# Designing a minibinder against a CdiA tRNA nuclease domain

The target is a tRNA nuclease CdiA C-terminal domain-containing protein from Leptogranulimonas caecicola, and the binder has 74 residues.

Target sequence: MGVDIFTDKDTRLDQLSREDYDRIARFAELHDPEWLSRGILPTIDYRYTSREEIEHSMDSVNLSTIDFLRDEGFKITPRPPHAIGKNGKVLDGVTNPDIYINNSEIWEIKHRAASNPGRKNGKLTFVYNSLHGGKKNFRNVYDPDKKIGTGPADKIRIILDVGPHEINATNKEIEDYIKKEMKFNNIDEVLVIYPDKSLGFYKK

Starting binder: MTEFQQAMERVVELLKRDGGFEEESRKLREYAESGDEMGALKTMLDVKNRISVEHFFELKAHLREFLDIAERNQ

The predicted pose of the binder on its target:
């Protein structure tokens, strides 16, 4: 299973919800042709970083997840790859979740690697490790406007991108394991992208 | 009540469950009463960019229902 390499051009062509946005555009053209708002297209807001900067960082694996969520219609604002202080240096002890969704919610992305064994000793290791490790990124959240840590987030929100590689579990088994680990780790919300690209949303 | 009015009430109920959006809910009811489908569409698209992940897919479904209604009554 290869990694899908995409560009802004290829991504925009393939990842627009053509039917939804075409219907909206046709309705708007008929009823208010001067108003074809930027708000009808799914967007990635690069106010804090660029796609190139993300691609050349340790967060490059997140780009496929970001593009998928944009195509589902979410407004995604990537956060900077590094928690840089006002002096230009990485802040010690500051944590940095990956994105904003819809300009309000801070989410951490965990993407399952092809090398992950799936199920090991009765554990879905990707889910187990992602929820335990991911919650730590909410302990002292970076404010990219003020360039400081702001203390613990009010909500711990984690995206689990399971990926296409065999995991030896059904979606129901994955769901049940997520819900169990959410309670154990006190995770507030999970958005899971299943191997078949269906979405699940769970809250504590 | 018209189909359009019923559809907008379902969106307003969703916005209540999400919390906030008081002004947008008021506008949607006004647009539904006056038959202003374009105003309603613009309001729903603005909400789409701000609504919680928890309720996003339900809003998307309501938007599709709106388009179905609008296209049938054209």
């Amino acid at each position: 299973m290869g990694v899908d390499i995409f560009t802004d051009k290829d991504t925009r062509l393939d990842q627009l919800s053509r039917e939804d946005y075409d219907r909206i555009a046709r309705f708007a053209e008929l009823h208010d042709p001067e108003w074809l708002s930027r708000g009808i297209l799914p967007t990635i807001d690069y106010r804090y970083t660029s796609r190139e900067e993300i691609e050349h960082s340790m967060d490059s694996v997140n780009l496929s997840t970001i593009d998928f969520l944009r195509d589902e219609g979410f407004k995604i604002t990537p956060r900077p790859p590094h928690a840089i202080g006002k002096n230009g240096k990485v802040l010690d002890g500051v944590t940095n979740p990956d994105i904003y969704i819809n300009n309000s919610e801070i989410w951490e992305i965990k993407h399952r690697a092809a090398s992950n064994p799936g199920r090991k000793n009765g554990k879905l290791t990707f889910v187990y490790n992602s929820l335990h490790g991911g919650k730590k990124n909410f302990r002292n959240v970076y404010d990219p406007d003020k360039k400081i840590g702001t203390g613990p987030a009010d909500k711990i929100r984690i995206i689990l991108d399971v990926g296409p590689h065999e995991i030896n579990a059904t979606n129901k088994e994955i769901e049940d394991y997520i819900k169990k680990e959410m309670k154990f780790n006190n995770i507030d919300e999970v958005l899971v992208i299943y191997p078949d690209k269906s979405l699940g949303f769970y809250k504590k | 009540m018209t189909e359009f009015q019923q559809a907008m009430e379902r969106v307003v109920e969703l916005l209540k469950r999400d919390g906030g959006f008081e002004e947008e809910s008021r506008k949607l009811r006004e647009y539904a009463e006056s038959g202003d489908e374009m105003g309603a569409l613009k309001t729903m698209l603005d909400v789409k960019n701000r609504i919680s992940v928890e309720h996003f897919f339900e809003l998307k479904a309501h938007l599709r229902e709106f388009l179905d209604i609008a296209e049938r009554n054209q």

The binder's third helix lies against target I24, F27, D32 and W35. The loop that follows meets target N102. The fourth helix runs from a hydrophobic patch around target F74, W107 and F201 to the charged D20 and R23.

All structures and binding outcomes here are computed, not measured. Each trial alters the parent sequence, meaning the best design so far.

## Trial 1

The changes are E to I at position 37 and F to L at position 57. Binder E37 rests on target F27, and binder F57 on target F74 and L199. Would this be a step backward?

Prediction: Yes, binding worsens greatly. I37 finds no steady partner, L57 only grazes target D14, and binder L41 and F66 lose target F27. Leucine may be too small to replace the ring, though either change could be responsible.

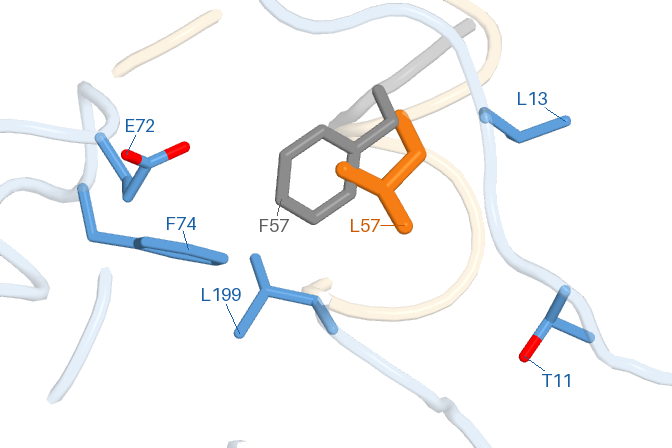
F to L at position 57 near target F74 and L199, with the old side chain gray, the new one orange and target residues blue. The close-ups each come from a single predicted structure, whose polar contacts are dashed; the discussion ignores those that don't recur across predictions.

## Trial 2

The changes are F to H at position 56 and A to N at position 70. Binder F56 lies against target E72, G73 and F74, and binder A70 against target F27. Is the variant expected to bind better?

Prediction: No, worse. H56 keeps G73 and F74 but loses E72, while N70 still meets F27. Both changes put polar groups beside aromatic rings, where shedding water may go unrewarded.

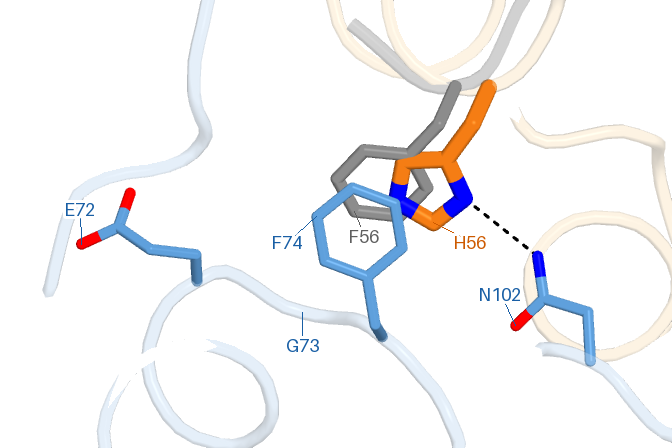
F to H at position 56, with target E72, G73, F74 and N102.

## Trial 3

The changes are L to V at position 41 and E to A at position 54. Binder L41 touches target I24 and F27. Binder E54 touches target F201 and forms a salt bridge with K203, but lies near the like-charged E189. Is the variant predicted to improve on the parent sequence?

Prediction: No, it is a step backward. V41 keeps only F27 and A54 only F201. Binder K48 gains a hydrogen bond to target Y21, but binder V53 and F66 lose packing. Valine's shorter reach may explain part of the decline.

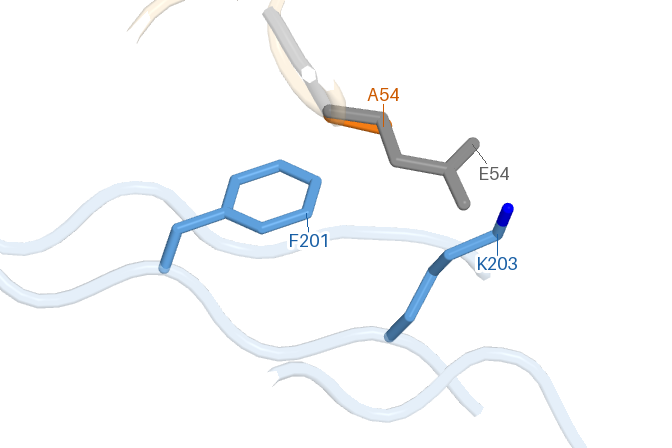
E to A at position 54, with target F201 and K203.

## Trial 4

The changes are M to S at position 38 and E to G at position 54. Binder M38 nestles among target F27, A28, H31, D32 and W35, while binder E54 meets target F201 and K203. Is binding lost in the model?

Prediction: Yes, it declines sharply. Both new residues merely brush the target, and binder K60 loses its salt bridge to target E72. Glycine may also loosen the fourth helix, but the two effects cannot be separated.

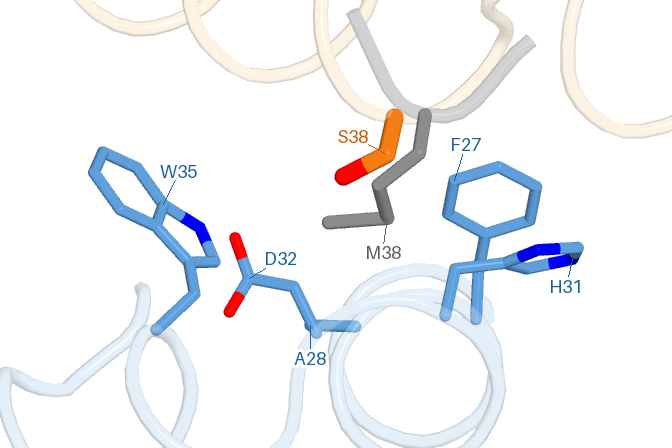
M to S at position 38, with target F27, A28, H31, D32 and W35.

## Trial 5

The changes are F to L at position 56 and F to A at position 57. These binder rings flank target F74, with F56 also touching target E72 and G73, and F57 touching L199. Does the variant have better predicted affinity?

Prediction: No, much poorer affinity. L56 keeps only F74, and A57 just skims target L13 and D14. Backbone hydrogen bonds to target N102 and E72 also disappear. As in trial 1, this patch seems to need aromatic bulk.

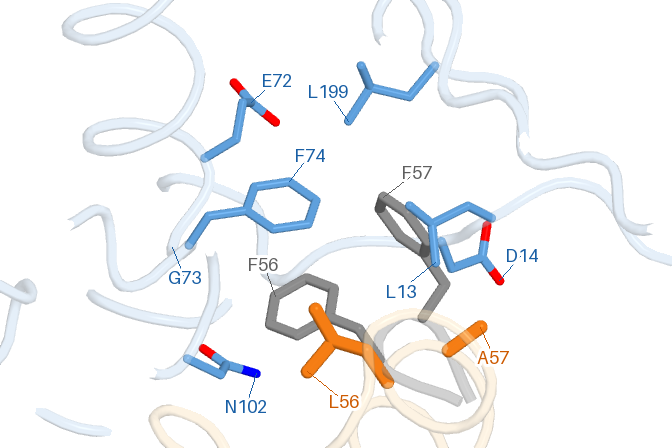
F to L at position 56 and F to A at position 57, with target residues including G73, F74 and L199.

## Trial 6

The changes are E to Y at position 37 and M to N at position 38. Both binder residues touch target F27, and M38 also reaches A28, H31, D32 and W35. Would this set the binder back?

Prediction: No, it is more like standing still. Y37 lies against F27, N38 keeps only H31, and binder F57 and K60 pick up target Q15. These gains may offset the lost packing, so methionine appears dispensable in this combination. The parent sequence stays.

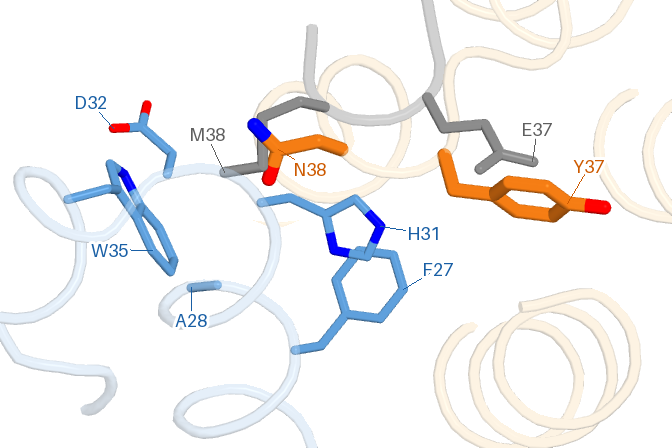
E to Y at position 37 and M to N at position 38, with target F27, H31 and W35.

## Trial 7

The changes are K to S at position 42 and E to L at position 54. Binder K42 pairs with target D32 and leans on W35, while binder E54 pairs with target K203 beside F201. Does the modelled binder hold the target better?

Prediction: No, far worse. S42 has no lasting contact, while L54 still touches F201 and K203. Both salt bridges are gone, and serine's inability to reach D32 or W35 is a plausible contributor.

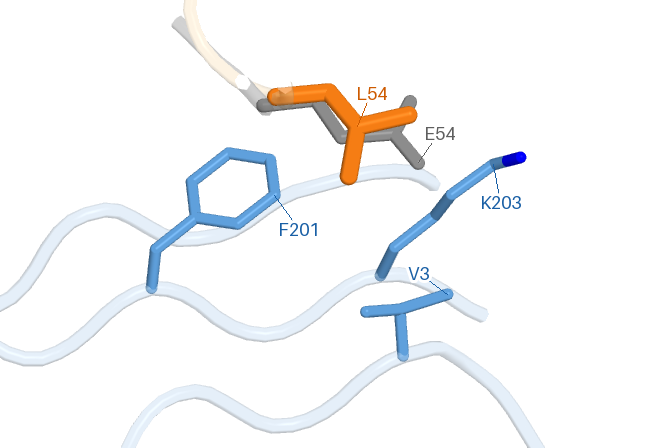
E to L at position 54, with target V3, F201 and K203.

## Trial 8

The changes are K to N at position 42 and L to W at position 63. Binder K42 engages target D32 and W35, while binder L63 hardly reaches target I24. Is this a predicted improvement?

Prediction: No, it is a step backward. W63 settles against I24, but N42 only grazes W35, and binder M38 and L45 lose contacts. Asparagine lacks lysine's charge and length, and tryptophan may also crowd its neighbors.

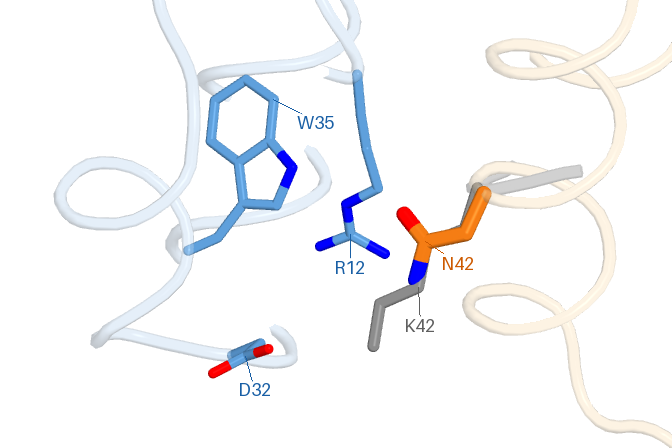
K to N at position 42, with target R12, D32 and W35.

## Trial 9

The changes are L to A at position 45 and K to E at position 48. Binder L45 touches target I24 and W35. Binder K48 hydrogen-bonds to the backbone of target G73 and, through its own backbone, to N102. Is binding expected to be lost?

Prediction: No, it is gained. A45 keeps W35, and E48 keeps N102 while trading G73 for a hydrogen bond to target Y21. Binder K60 loses its salt bridge to target E72.

Glutamate is a good acceptor for a tyrosine hydroxyl, and alanine may let the helix sit more comfortably. Neither earns the credit alone, especially since K48 also reaches Y21 in trials 3 and 5. Both changes enter the parent sequence.

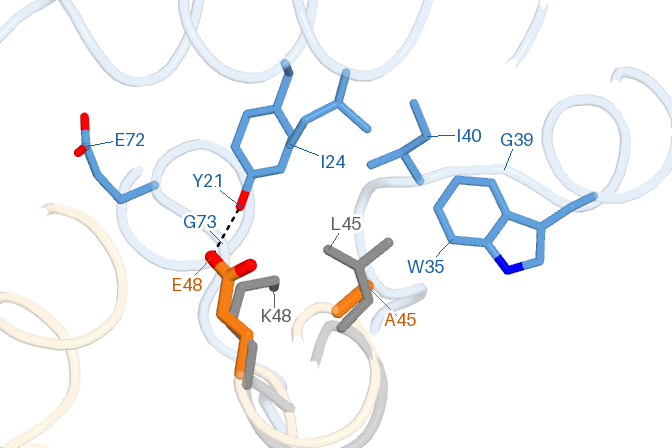
L to A at position 45 and K to E at position 48, with target Y21, I24, W35 and G73.

## Trial 10

The changes are L to W at position 41 and V to I at position 53. Binder L41 touches target I24 and F27, and binder V53 sits among target F74, I101, W107 and F201. Does computed affinity rise?

Prediction: No, it is much poorer. The binder cannot be placed reliably, so no new contacts can be read. Extra bulk at either site may be hard to accommodate.

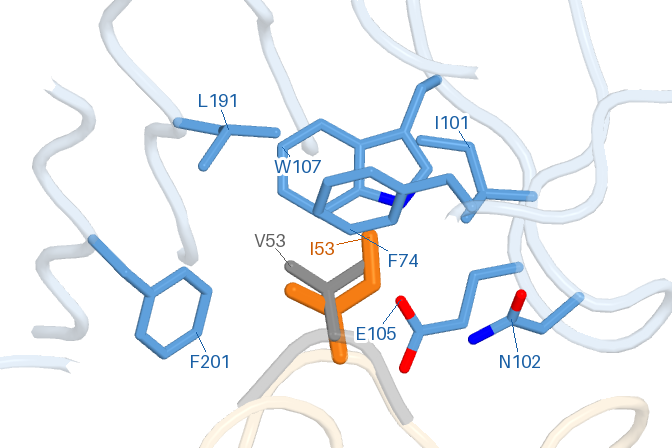
V to I at position 53, with target residues including F74, I101, W107 and F201.

## Trial 11

The changes are A to Q at position 45 and L to M at position 67. Binder A45 touches target W35, and binder L67 touches target R23 and I24. Would this be a step backward?

Prediction: Yes, binding worsens markedly. The binder shifts, with Q45 meeting target P42 and M67 trading I24 for F27. Binder K42 loses its salt bridge to target D32. The longer side chains may push the helices out of position.

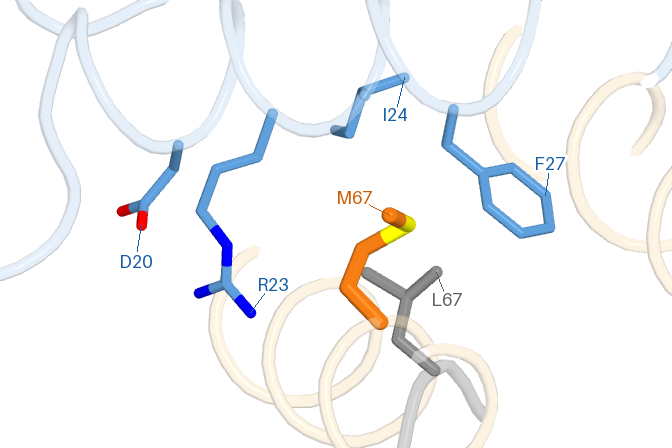
L to M at position 67, with target D20, R23, I24 and F27.

## Trial 12

The changes are S to K at position 52 and E to S at position 54. Binder S52, in the loop, brushes target E105. Binder E54 meets target F201 and K203, close to E189. Is the variant predicted to bind better?

Prediction: Yes, better. K52 still only brushes E105, and S54 keeps F201. Binder V53 now rests against target E105, binder H55 hydrogen-bonds to target D8, and binder F57 reaches target T11.

A more positive binder surface may suit this acidic neighborhood, and the K203 salt bridge appears expendable. Relief from E189 is unlikely to be the whole story, since A, G and L at position 54 all occur in poorer pairs. Both changes enter the parent sequence.

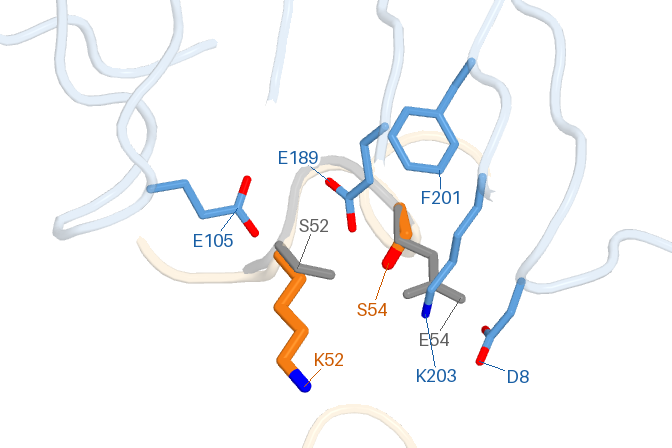
S to K at position 52 and E to S at position 54, with target D8, E105, E189, F201 and K203.

## Trial 13

The changes are L to I at position 41 and E to R at position 71. Binder L41 lies against target I24 and F27, and binder E71 forms a salt bridge with target R23. Is this expected to improve on the parent sequence?

Prediction: No, it is a large step backward. No trustworthy binding position emerges. Arginine could repel R23, and isoleucine branches differently from leucine, but both explanations are tentative.

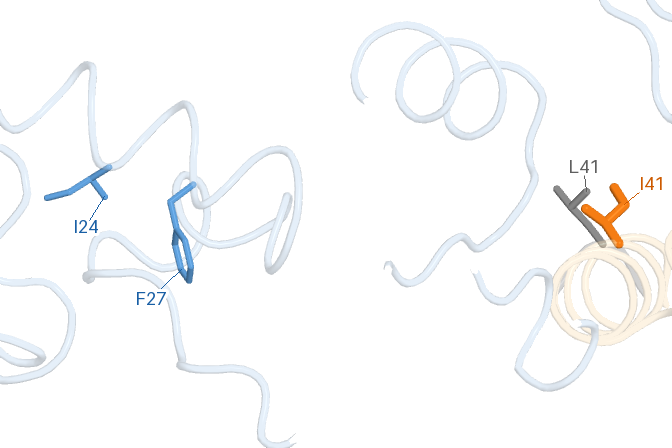
L to I at position 41, with target I24 and F27.

## Trial 14

The changes are K to I at position 42 and E to A at position 48. Binder K42 engages target D32 and W35, and binder E48 bonds to target Y21 and N102. Is modelled binding lost?

Prediction: Yes, it declines steeply. I42 turns to target R38 and I40, and A48 keeps only its backbone bond to N102. Binder M38 and A45 lose target W35. Nonpolar side chains cannot replace the salt bridge or the Y21 bond, which probably helps seat this helix.

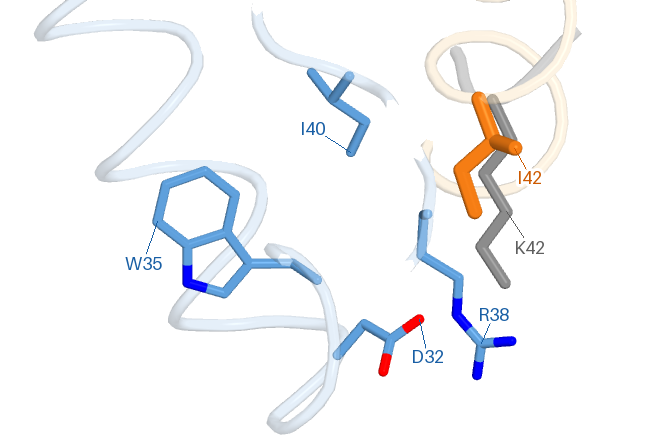
K to I at position 42, with target D32, W35, R38 and I40.

## Trial 15

The changes are E to H at position 48 and D to L at position 68. Binder E48 bonds to target Y21 and N102, and binder D68 pairs with target R23. Does this give better predicted affinity?

Prediction: No, far poorer affinity. H48 bonds to the backbone of target G73 instead, and L68 has no steady partner. The fourth helix also loses contacts with target D8, T11 and S17. Removing either acid could unsettle the fit.

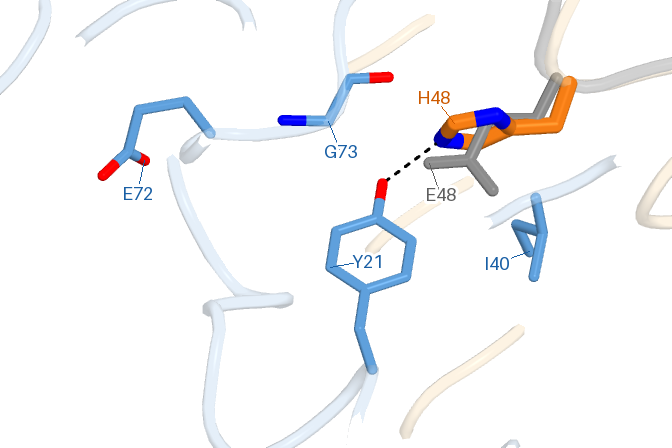
E to H at position 48, with target Y21, I40, E72 and G73.

## Trial 16

The changes are A to L at position 45 and E to K at position 48, restoring the starting residues. Binder A45 touches target W35, and binder E48 bonds to target Y21 and N102. Would this set the binder back?

Prediction: Yes, binding worsens greatly. L45 regains target I24, and K48 trades Y21 for target G73 and L16. The fourth helix again loses target D8, T11 and S17, suggesting that the A45 and E48 pair helps position it.

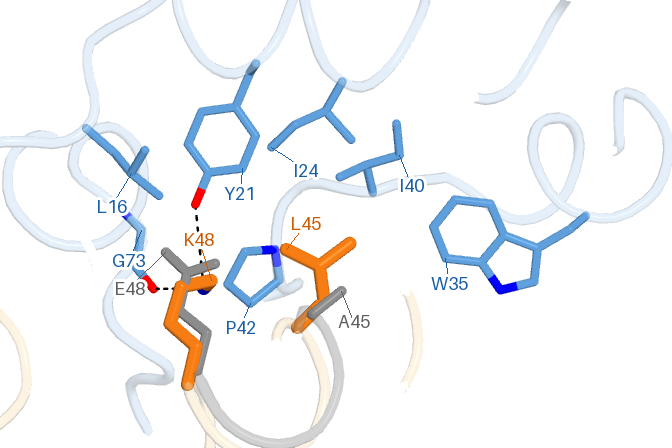
A to L at position 45 and E to K at position 48, with target L16, Y21, I24, W35 and G73.

## The resulting design

The best design comes from trial 12 and carries A45, E48, K52 and S54. Its interface is modelled with confidence, and it is predicted to bind better than the starting binder.

Final binder: MTEFQQAMERVVELLKRDGGFEEESRKLREYAESGDEMGALKTMADVENRIKVSHFFELKAHLREFLDIAERNQ

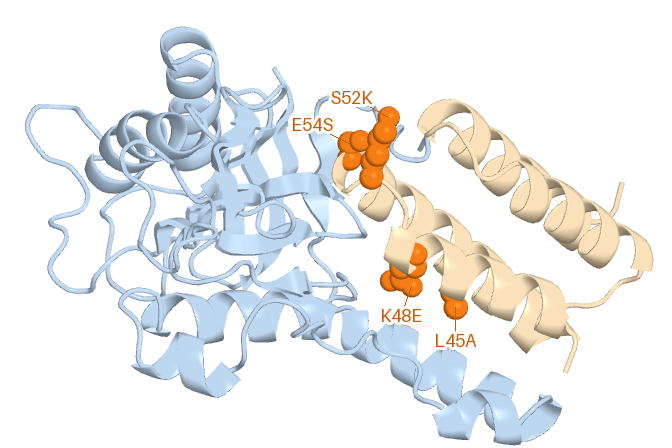
The final complex, with the target pale blue, the binder pale orange and side chains that differ from the start as orange spheres.

## What this target wants

Every trial pairs two changes, so preferences at single positions remain inferences.

On the third helix, the predictions favor leucine at binder position 41 against target I24 and F27, and lysine at 42 against target D32 and W35. They also favor a small alanine at 45 together with glutamate at 48, facing target Y21. Positions 37 and 38 tolerate tyrosine and asparagine as a pair.

Around target F74 and F201, they favor valine at binder position 53 and phenylalanines at 56 and 57, with lysine at 52 and serine at 54 alongside. Farther along, they favor keeping leucine at 67 against target I24 and acids at 68 and 71 near target R23.

The predictions argue against shrinking the aromatic pair, replacing binder L41 or K42, enlarging A45, or removing the acids that face target Y21 and R23.